User: The target is a bacterial carboxypeptidase-like regulatory domain-containing protein: MSAAGRLLRNRYVIVLGSLALATAAWNAYVALHDDGVIAGHVVAPDGRPAAGATVTLYERTLTTLEPRGTATTAEDGRFLFTGQRLHHFVLEARQEGVGVAPRTAYRLYFRGQNVTLPAPLALH

The starting binder is this nanobody: QVQLVESGGGLVQAGGSLRLSCAASGRTSSSHWMGWFRQAPGKEREFVAVVSSSGSSADYAHSVKGRFTISRDNAKNTVYLQMNSLKPEDTAVYYCAVFEFLSGGRLKKYWGQGTQVTVSS

In silico complex, binder last:
Amino acid sequence: MSAAGRLLRNRYVIVLGSLALATAAWNAYVALHDDGVIAGHVVAPDGRPAAGATVTLYERTLTTLEPRGTATTAEDGRFLFTGQRLHHFVLEARQEGVGVAPRTAYRLYFRGQNVTLPAPLALH
Amino acid sequence: QVQLVESGGGLVQAGGSLRLSCAASGRTSSSHWMGWFRQAPGKEREFVAVVSSSGSSADYAHSVKGRFTISRDNAKNTVYLQMNSLKPEDTAVYYCAVFEFLSGGRLKKYWGQGTQVTVSS
Repeated sequence: MSAAGRLLRNRYVIVLGSLALATAAWNAYVALHDDGVIAGHVVAPDGRPAAGATVTLYERTLTTLEPRGTATTAEDGRFLFTGQRLHHFVLEARQEGVGVAPRTAYRLYFRGQNVTLPAPLALH
Repeated sequence: QVQLVESGGGLVQAGGSLRLSCAASGRTSSSHWMGWFRQAPGKEREFVAVVSSSGSSADYAHSVKGRFTISRDNAKNTVYLQMNSLKPEDTAVYYCAVFEFLSGGRLKKYWGQGTQVTVSS
């Protein structure tokens, strides 16, 4: 058996083993990060936290938006959804007498992924 | 580190009530939310309820709205789940959770060990 034949067999073992380890590491990462948390905050037109605003979560389907729940912002304008198993979702925020944040779409890498929004939902 | 201790689970007949408690100990920021999840045999863990840091804002899963009430006592750093009109499908292990909002937009999560709730028909 040539040295190249031994290296090829070892290379196949190394490649398959590495793929198995990478798959296991990814599955462990997902299991530790799949609580379905969607967190963010809402601001009023003046930039101050919007307490008591209603945030509505929709699941985006091919042709429709299906409501999945609502959350009410706390004193610091923060809101939290948990237990969500979505790849594509849309958020809308509304507060009577203050304004509306238009629907904004988001896409996640996997179902149940935890996310903290990079920007606030701004009421106008 | 935050440690969570659940209590108040048990066996109850359908239509009955239970009150779960979860005491949090250790260092927490002033901006932490507390909540409850549950997991029935053969099912994925599901959201039940969450309450804001001050206790002024709470949200519920659709399946428990009107029957369950979440509240918290910040002096004791304890969250409660009052469960009324219990149904056999509410049978599950109930887990307490704390969501700590950190600087820089980071979120840290803590889980309890769980308490069994069994609702007999």

Where do they meet?

Expert: On a patch of target strands and loops. Numbered sequentially along each chain, without an antibody scheme, the binder's Trp33, Phe99 and Phe101 cover the surface around target Val37, Arg78 and Leu80. Polar side chains meet the target's acidic Asp35 and Glu75. All structures and outcomes here are computed and would need experimental confirmation.

User: In the first round, does the G105N variant outperform the starting design?

Expert: Yes, it is predicted to, and it becomes the current lead. In CDR3, Asn105 keeps glycine's backbone hydrogen bond to target Thr116 and adds a side chain that rests against that residue, which probably explains the gain.

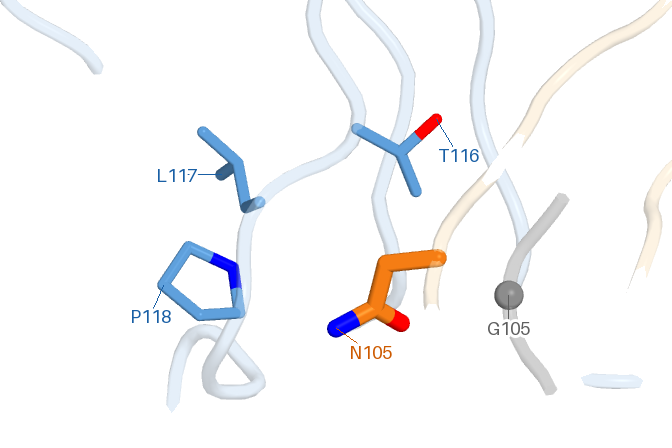
G105N near target Thr116, Leu117 and Pro118, with the old residue gray, the new one orange and the target blue. In every panel, a dashed line is a polar contact in that particular model; the text follows the consensus of the predictions, so the two can differ.

User: S31W with L107H: good idea or bad idea?

Expert: Bad idea; predicted binding drops sharply. Ser31 in CDR1 only grazes target Arg78, while Leu107 in CDR3 lies against target Val37. The variant cannot be placed reliably, and either the added bulk or the more polar histidine could be responsible.

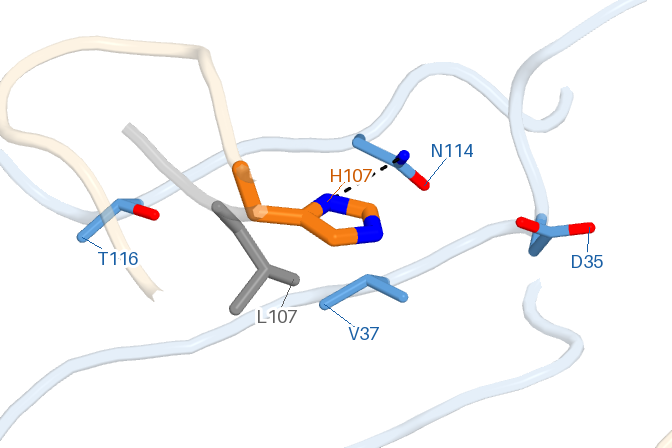
L107H near target Asp35, Val37 and Thr116.

User: Is D59Y tolerated without loss of affinity?

Expert: No, predicted affinity falls. Asp59 in CDR2 sits against target Ala71. Tyrosine may be too large there, though there is no dependable pose to check.

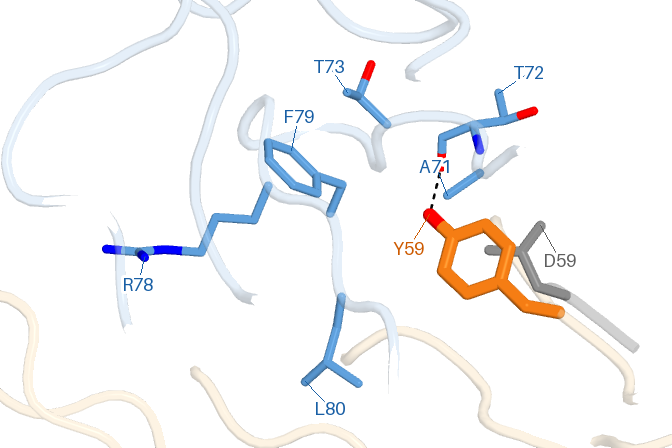
D59Y near target Ala71, Thr72 and Arg78.

User: Does F101Q with L107M beat the current lead?

Expert: No, it is predicted to do far worse. Phe101 in CDR3 covers target Ala39 and Arg78, and the binder's Leu107 meets target Val37. Polar glutamine and flexible methionine may fit less snugly, but their placement is uncertain and their effects cannot be separated.

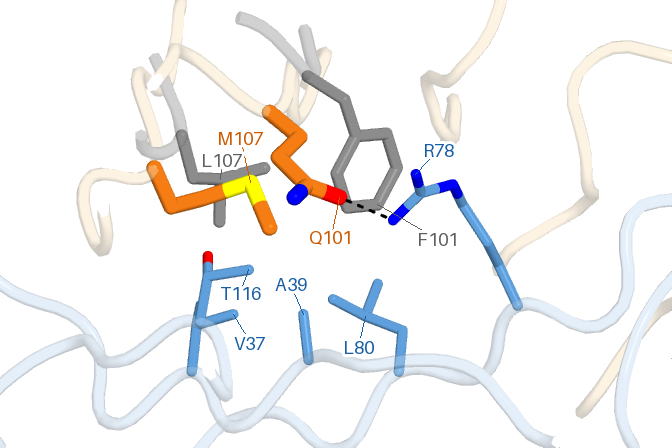
F101Q and L107M near target Val37, Ala39 and Arg78.

User: Is S52R with L107R a good idea?

Expert: No, computed binding falls steeply. Ser52 in CDR2 just brushes target Ala74 and Glu75. Arginine might crowd that spot, while replacing the binder's Leu107 would bring charge to the target's nonpolar Val37. No reliable pose settles which matters.

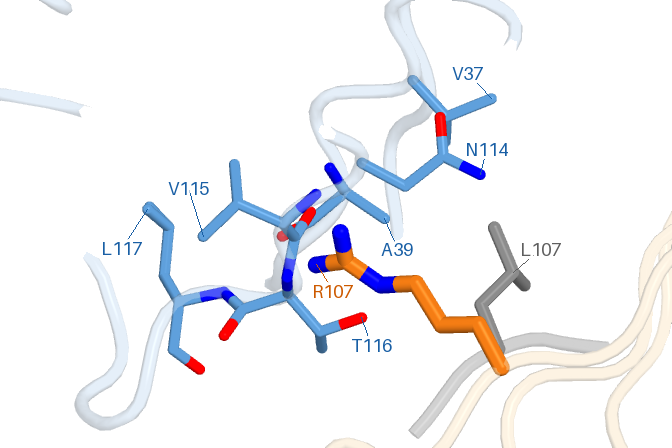
L107R, laid onto the earlier design's pose, near target Val37, Asn114 and Thr116.

User: Can the binder take F99W with F101I without losing affinity?

Expert: No, the predicted loss is large. Phe99 in CDR3 nestles against target Val37, Leu80 and Thr82, and Phe101 against target Ala39 and Arg78. Both replacements are hydrophobic, so shape probably matters at one or both positions, but how this variant sits is unclear.

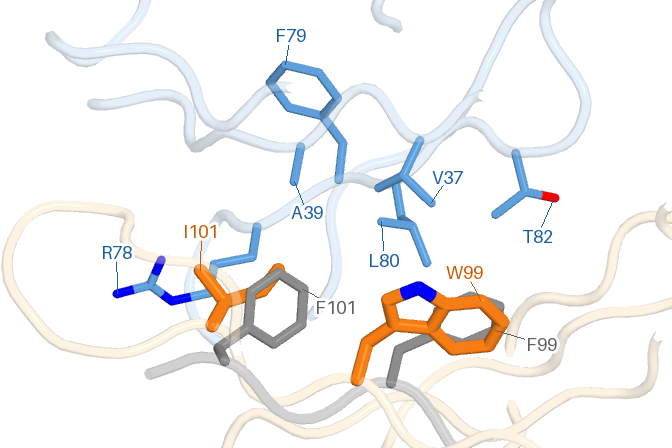
F99W and F101I near target Val37, Ala39, Arg78 and Leu80.

User: Does K109R outperform the current lead?

Expert: No, predicted binding is on par, so the current lead keeps lysine. Either side chain at this CDR3 position forms a salt bridge with target Asp35. Arginine adds a hydrogen bond to the backbone of target Leu32, with no evident benefit.

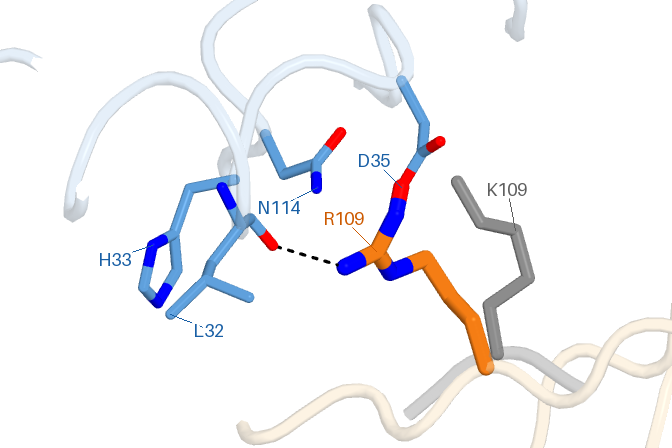
K109R near target Leu32 and Asp35.

User: H32N: good or bad for binding?

Expert: Neither, really. Modelled binding holds steady, and the current lead is unchanged. Neither histidine nor asparagine at this CDR1 position makes lasting contact with the target, which fits a neutral result.

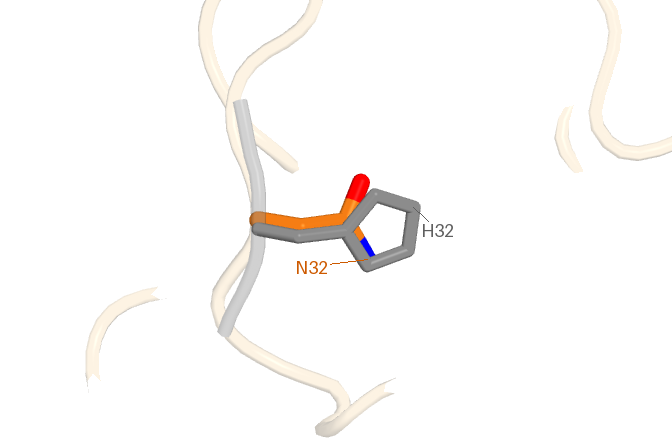
H32N, with no target residue close enough to be drawn.

User: Does affinity survive D59W?

Expert: No, it is predicted to fall steeply. The binder's small Asp59, beside target Ala71, gives way to the largest side chain, and the variant has no trustworthy pose. Together with the tyrosine result, this suggests that the position lacks room for an aromatic ring or benefits from aspartate's charge.

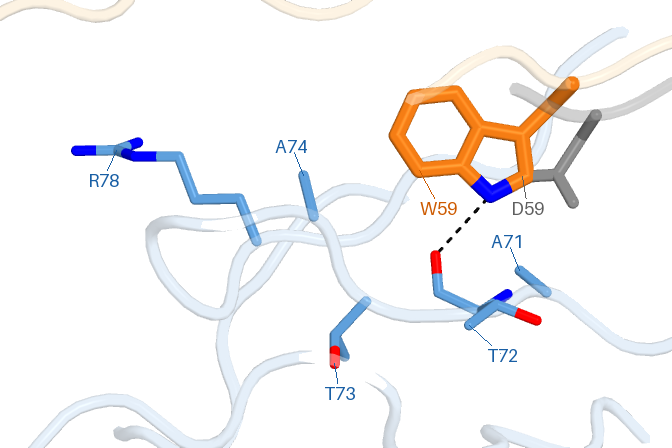
D59W near target Ala71, Thr72 and Arg78.

User: Does the W33H variant bind better than the current lead?

Expert: No, it is expected to bind far worse. Trp33 in CDR1 spreads across target Ala74, Arg78, Phe79 and Leu80. Histidine's position is uncertain, but its smaller, more polar ring probably cannot cover that largely nonpolar surface.

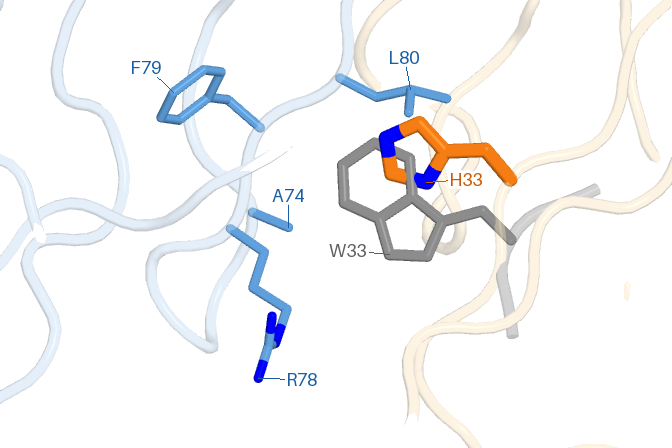
W33H near target Ala74, Arg78, Phe79 and Leu80.

User: Is F99A a good move or a bad one?

Expert: A bad one; computed binding weakens greatly. Alanine removes the ring that spans target Val37, Leu80 and Thr82. No convincing pose emerges, but a lone methyl group would likely leave a gap in the hydrophobic contact.

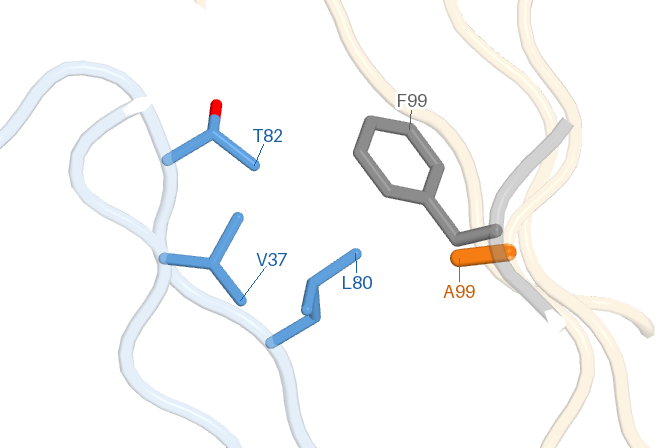
F99A near target Val37, Leu80 and Thr82.

User: Is S57V tolerated?

Expert: Yes, and predicted affinity even improves, so the mutation joins the current lead. Ser57 in CDR2 hydrogen-bonds to the backbone of target Thr72 and touches target Ala74. Valine gives up the bond but fits against both residues, and that nonpolar contact seems to be worth more.

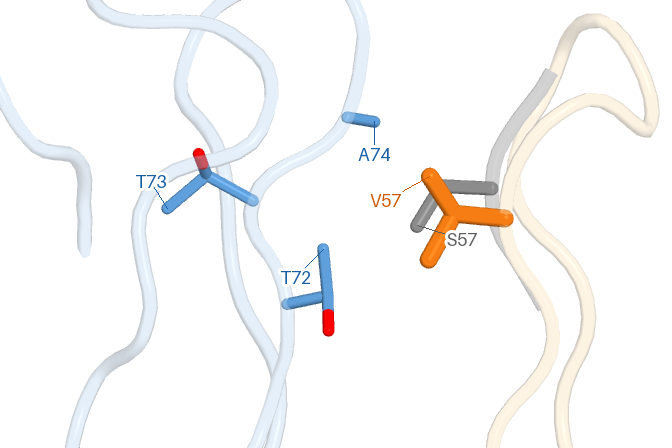
S57V near target Thr72, Thr73 and Ala74.

User: Does S103P with K109I outperform the current lead?

Expert: Yes, it is predicted to, and both mutations carry forward. The binder's Ile109 leans on target Asp35 where lysine forms a salt bridge, and the binder's Arg45 now supplies a bridge to that aspartate. Its Asn105 loses a hydrogen bond to the backbone of target Pro118. Position 103 has no stable target contact before or after, though proline might stiffen CDR3. Neither mutation can be credited alone.

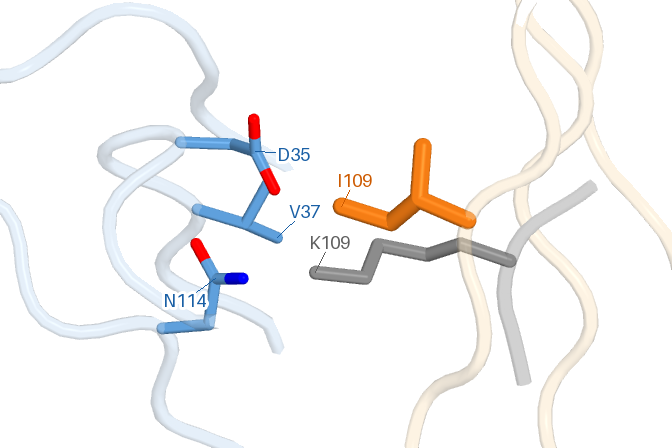
K109I near target Asp35, Val37 and Asn114.

User: S52R with S56G: good idea or bad idea?

Expert: Bad idea; modelled binding drops a long way. In CDR2, Arg52 hydrogen-bonds to the backbone of target Thr72 and rests on target Ala74, but Gly56 loses serine's hydrogen bond to target Glu75. The binder's Val57 also loses its contacts with Thr72 and Ala74, as though arginine displaces it, and Phe101 leaves target Leu80. New contacts elsewhere, such as binder Glu44 against target Arg85, apparently do not compensate.

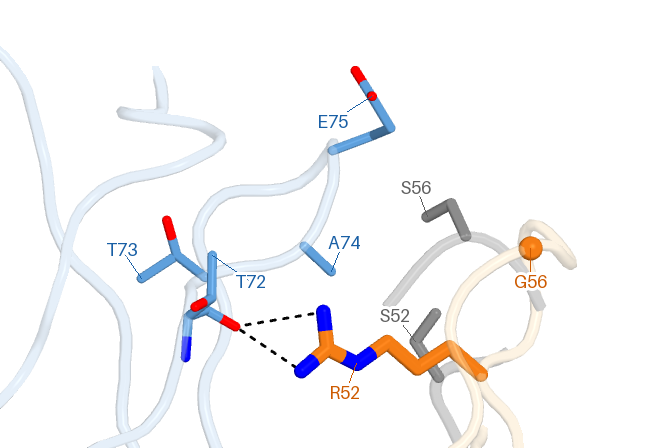
S52R and S56G near target Thr72, Ala74 and Glu75.

User: Is N105G with I109K tolerated without loss of affinity?

Expert: No, restoring these two starting residues costs a great deal of predicted affinity. Gly105 makes a backbone hydrogen bond to target Thr116 and Lys109 a salt bridge with target Asp35, replacing the packing of asparagine and isoleucine. The binder's Trp33, Phe37 and Phe101 also lose touch with target Ala74, Thr82 and Leu80, respectively. Close fit across the interface seems to outweigh those polar bonds.

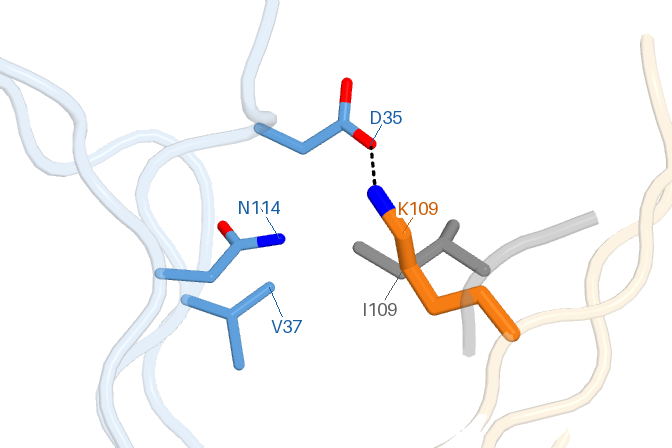
I109K near target Asp35, Val37 and Asn114.

User: Does T28L with H32N beat the current lead?

Expert: Yes, predicted binding improves, and this variant becomes the current lead. Neither CDR1 position holds a contact with the target, before or after. Elsewhere, the binder's Asn105 gains hydrogen bonds to the backbones of target Thr116 and Leu117, while its Phe101 loses contact with target Leu80. The effect may be indirect, as local contacts do not explain it. H32N alone is neutral in an earlier round, but in a different background, so T28L cannot take sole credit.

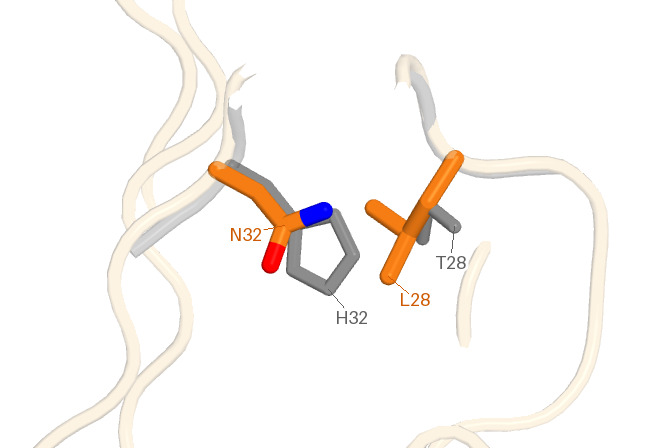
T28L and H32N, with no target residue close enough to be drawn.

User: Is S56K good or bad for binding?

Expert: Neither; computed binding stays about level, and serine remains. The binder's Ser56 hydrogen-bonds to target Glu75, whereas lysine lies against it and forms a salt bridge. The cost of ordering and desolvating a long, charged side chain may cancel the attraction.

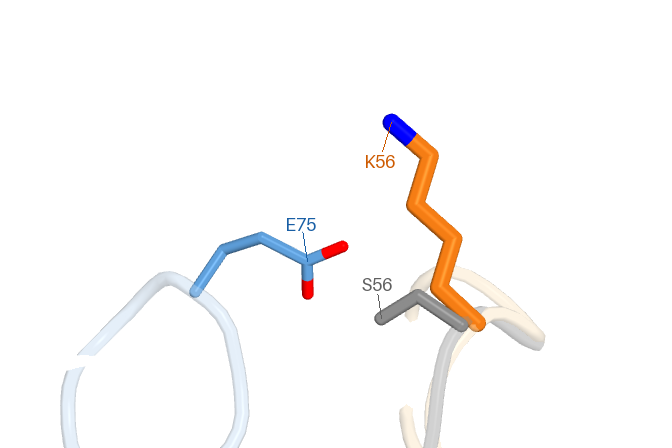
S56K near target Glu75.

User: Can the binder take W33L with S54N and keep its affinity?

Expert: No, predicted affinity drops sharply. Of tryptophan's partners on the target, Leu33 retains only Leu80, giving up Ala74, Arg78 and Phe79. In CDR2, Asn54 touches target Glu75 and replaces serine's hydrogen bond to it with one from the backbone. The binder's Ser31 and Ser52 gain hydrogen bonds, but its Ser56 loses target Glu75 and its Ile109 loses target Asp35. The missing ring is a plausible cause given W33H, though S54N may contribute.

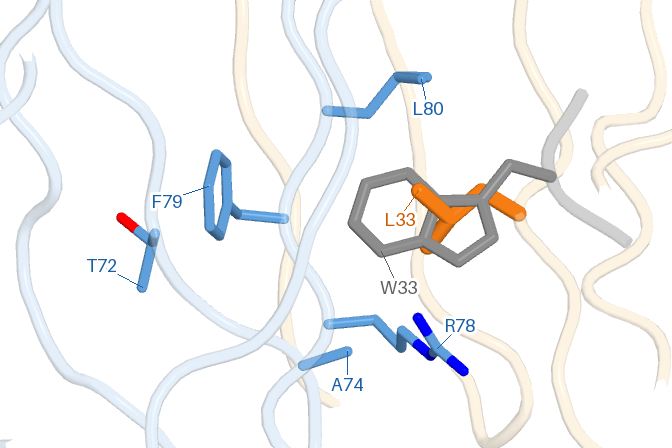
W33L near target Ala74, Arg78, Phe79 and Leu80.

User: Which design comes out best overall?

Expert: The one carrying T28L, H32N, S57V, S103P, G105N and K109I: QVQLVESGGGLVQAGGSLRLSCAASGRLSSSNWMGWFRQAPGKEREFVAVVSSSGSVADYAHSVKGRFTISRDNAKNTVYLQMNSLKPEDTAVYYCAVFEFLPGNRLKIYWGQGTQVTVSS

It is predicted to bind far better than the start, with moderate confidence in the modelled interface.

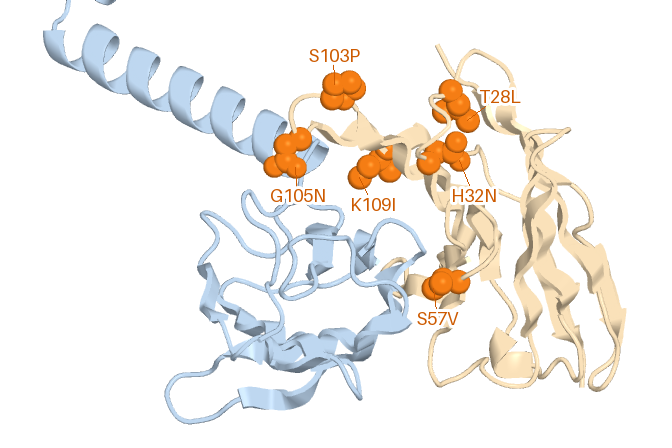
The final complex, with the target pale blue, the binder pale orange and the side chains that differ from the start as orange spheres.

User: So what does this target want from a binder?

Expert: The predictions favor an aromatic core: Trp33 over target Ala74 and Arg78 to Leu80, Phe99 on target Val37, Leu80 and Thr82, and Phe101 on target Ala39 and Arg78. The binder's Leu107 adds nonpolar cover at target Val37, and framework Phe37 and Trp111 reach target Thr82 and Asp35.

Around that core, they favor modest side chains that fit closely: Val57 against target Thr72 and Ala74, Asn105 along target Thr116 and Leu117, and, in company with Pro103, Ile109 against target Asp35. The binder's Ser54 and Ser56 supply hydrogen bonds to target Glu75, where an added salt bridge brings no predicted gain.

They argue against shrinking the binder's Trp33 or Phe99, or putting a bulky aromatic at position 59. Replacing Phe101 or Leu107, or placing arginine at 52, also looks risky, though that evidence comes only from paired mutations.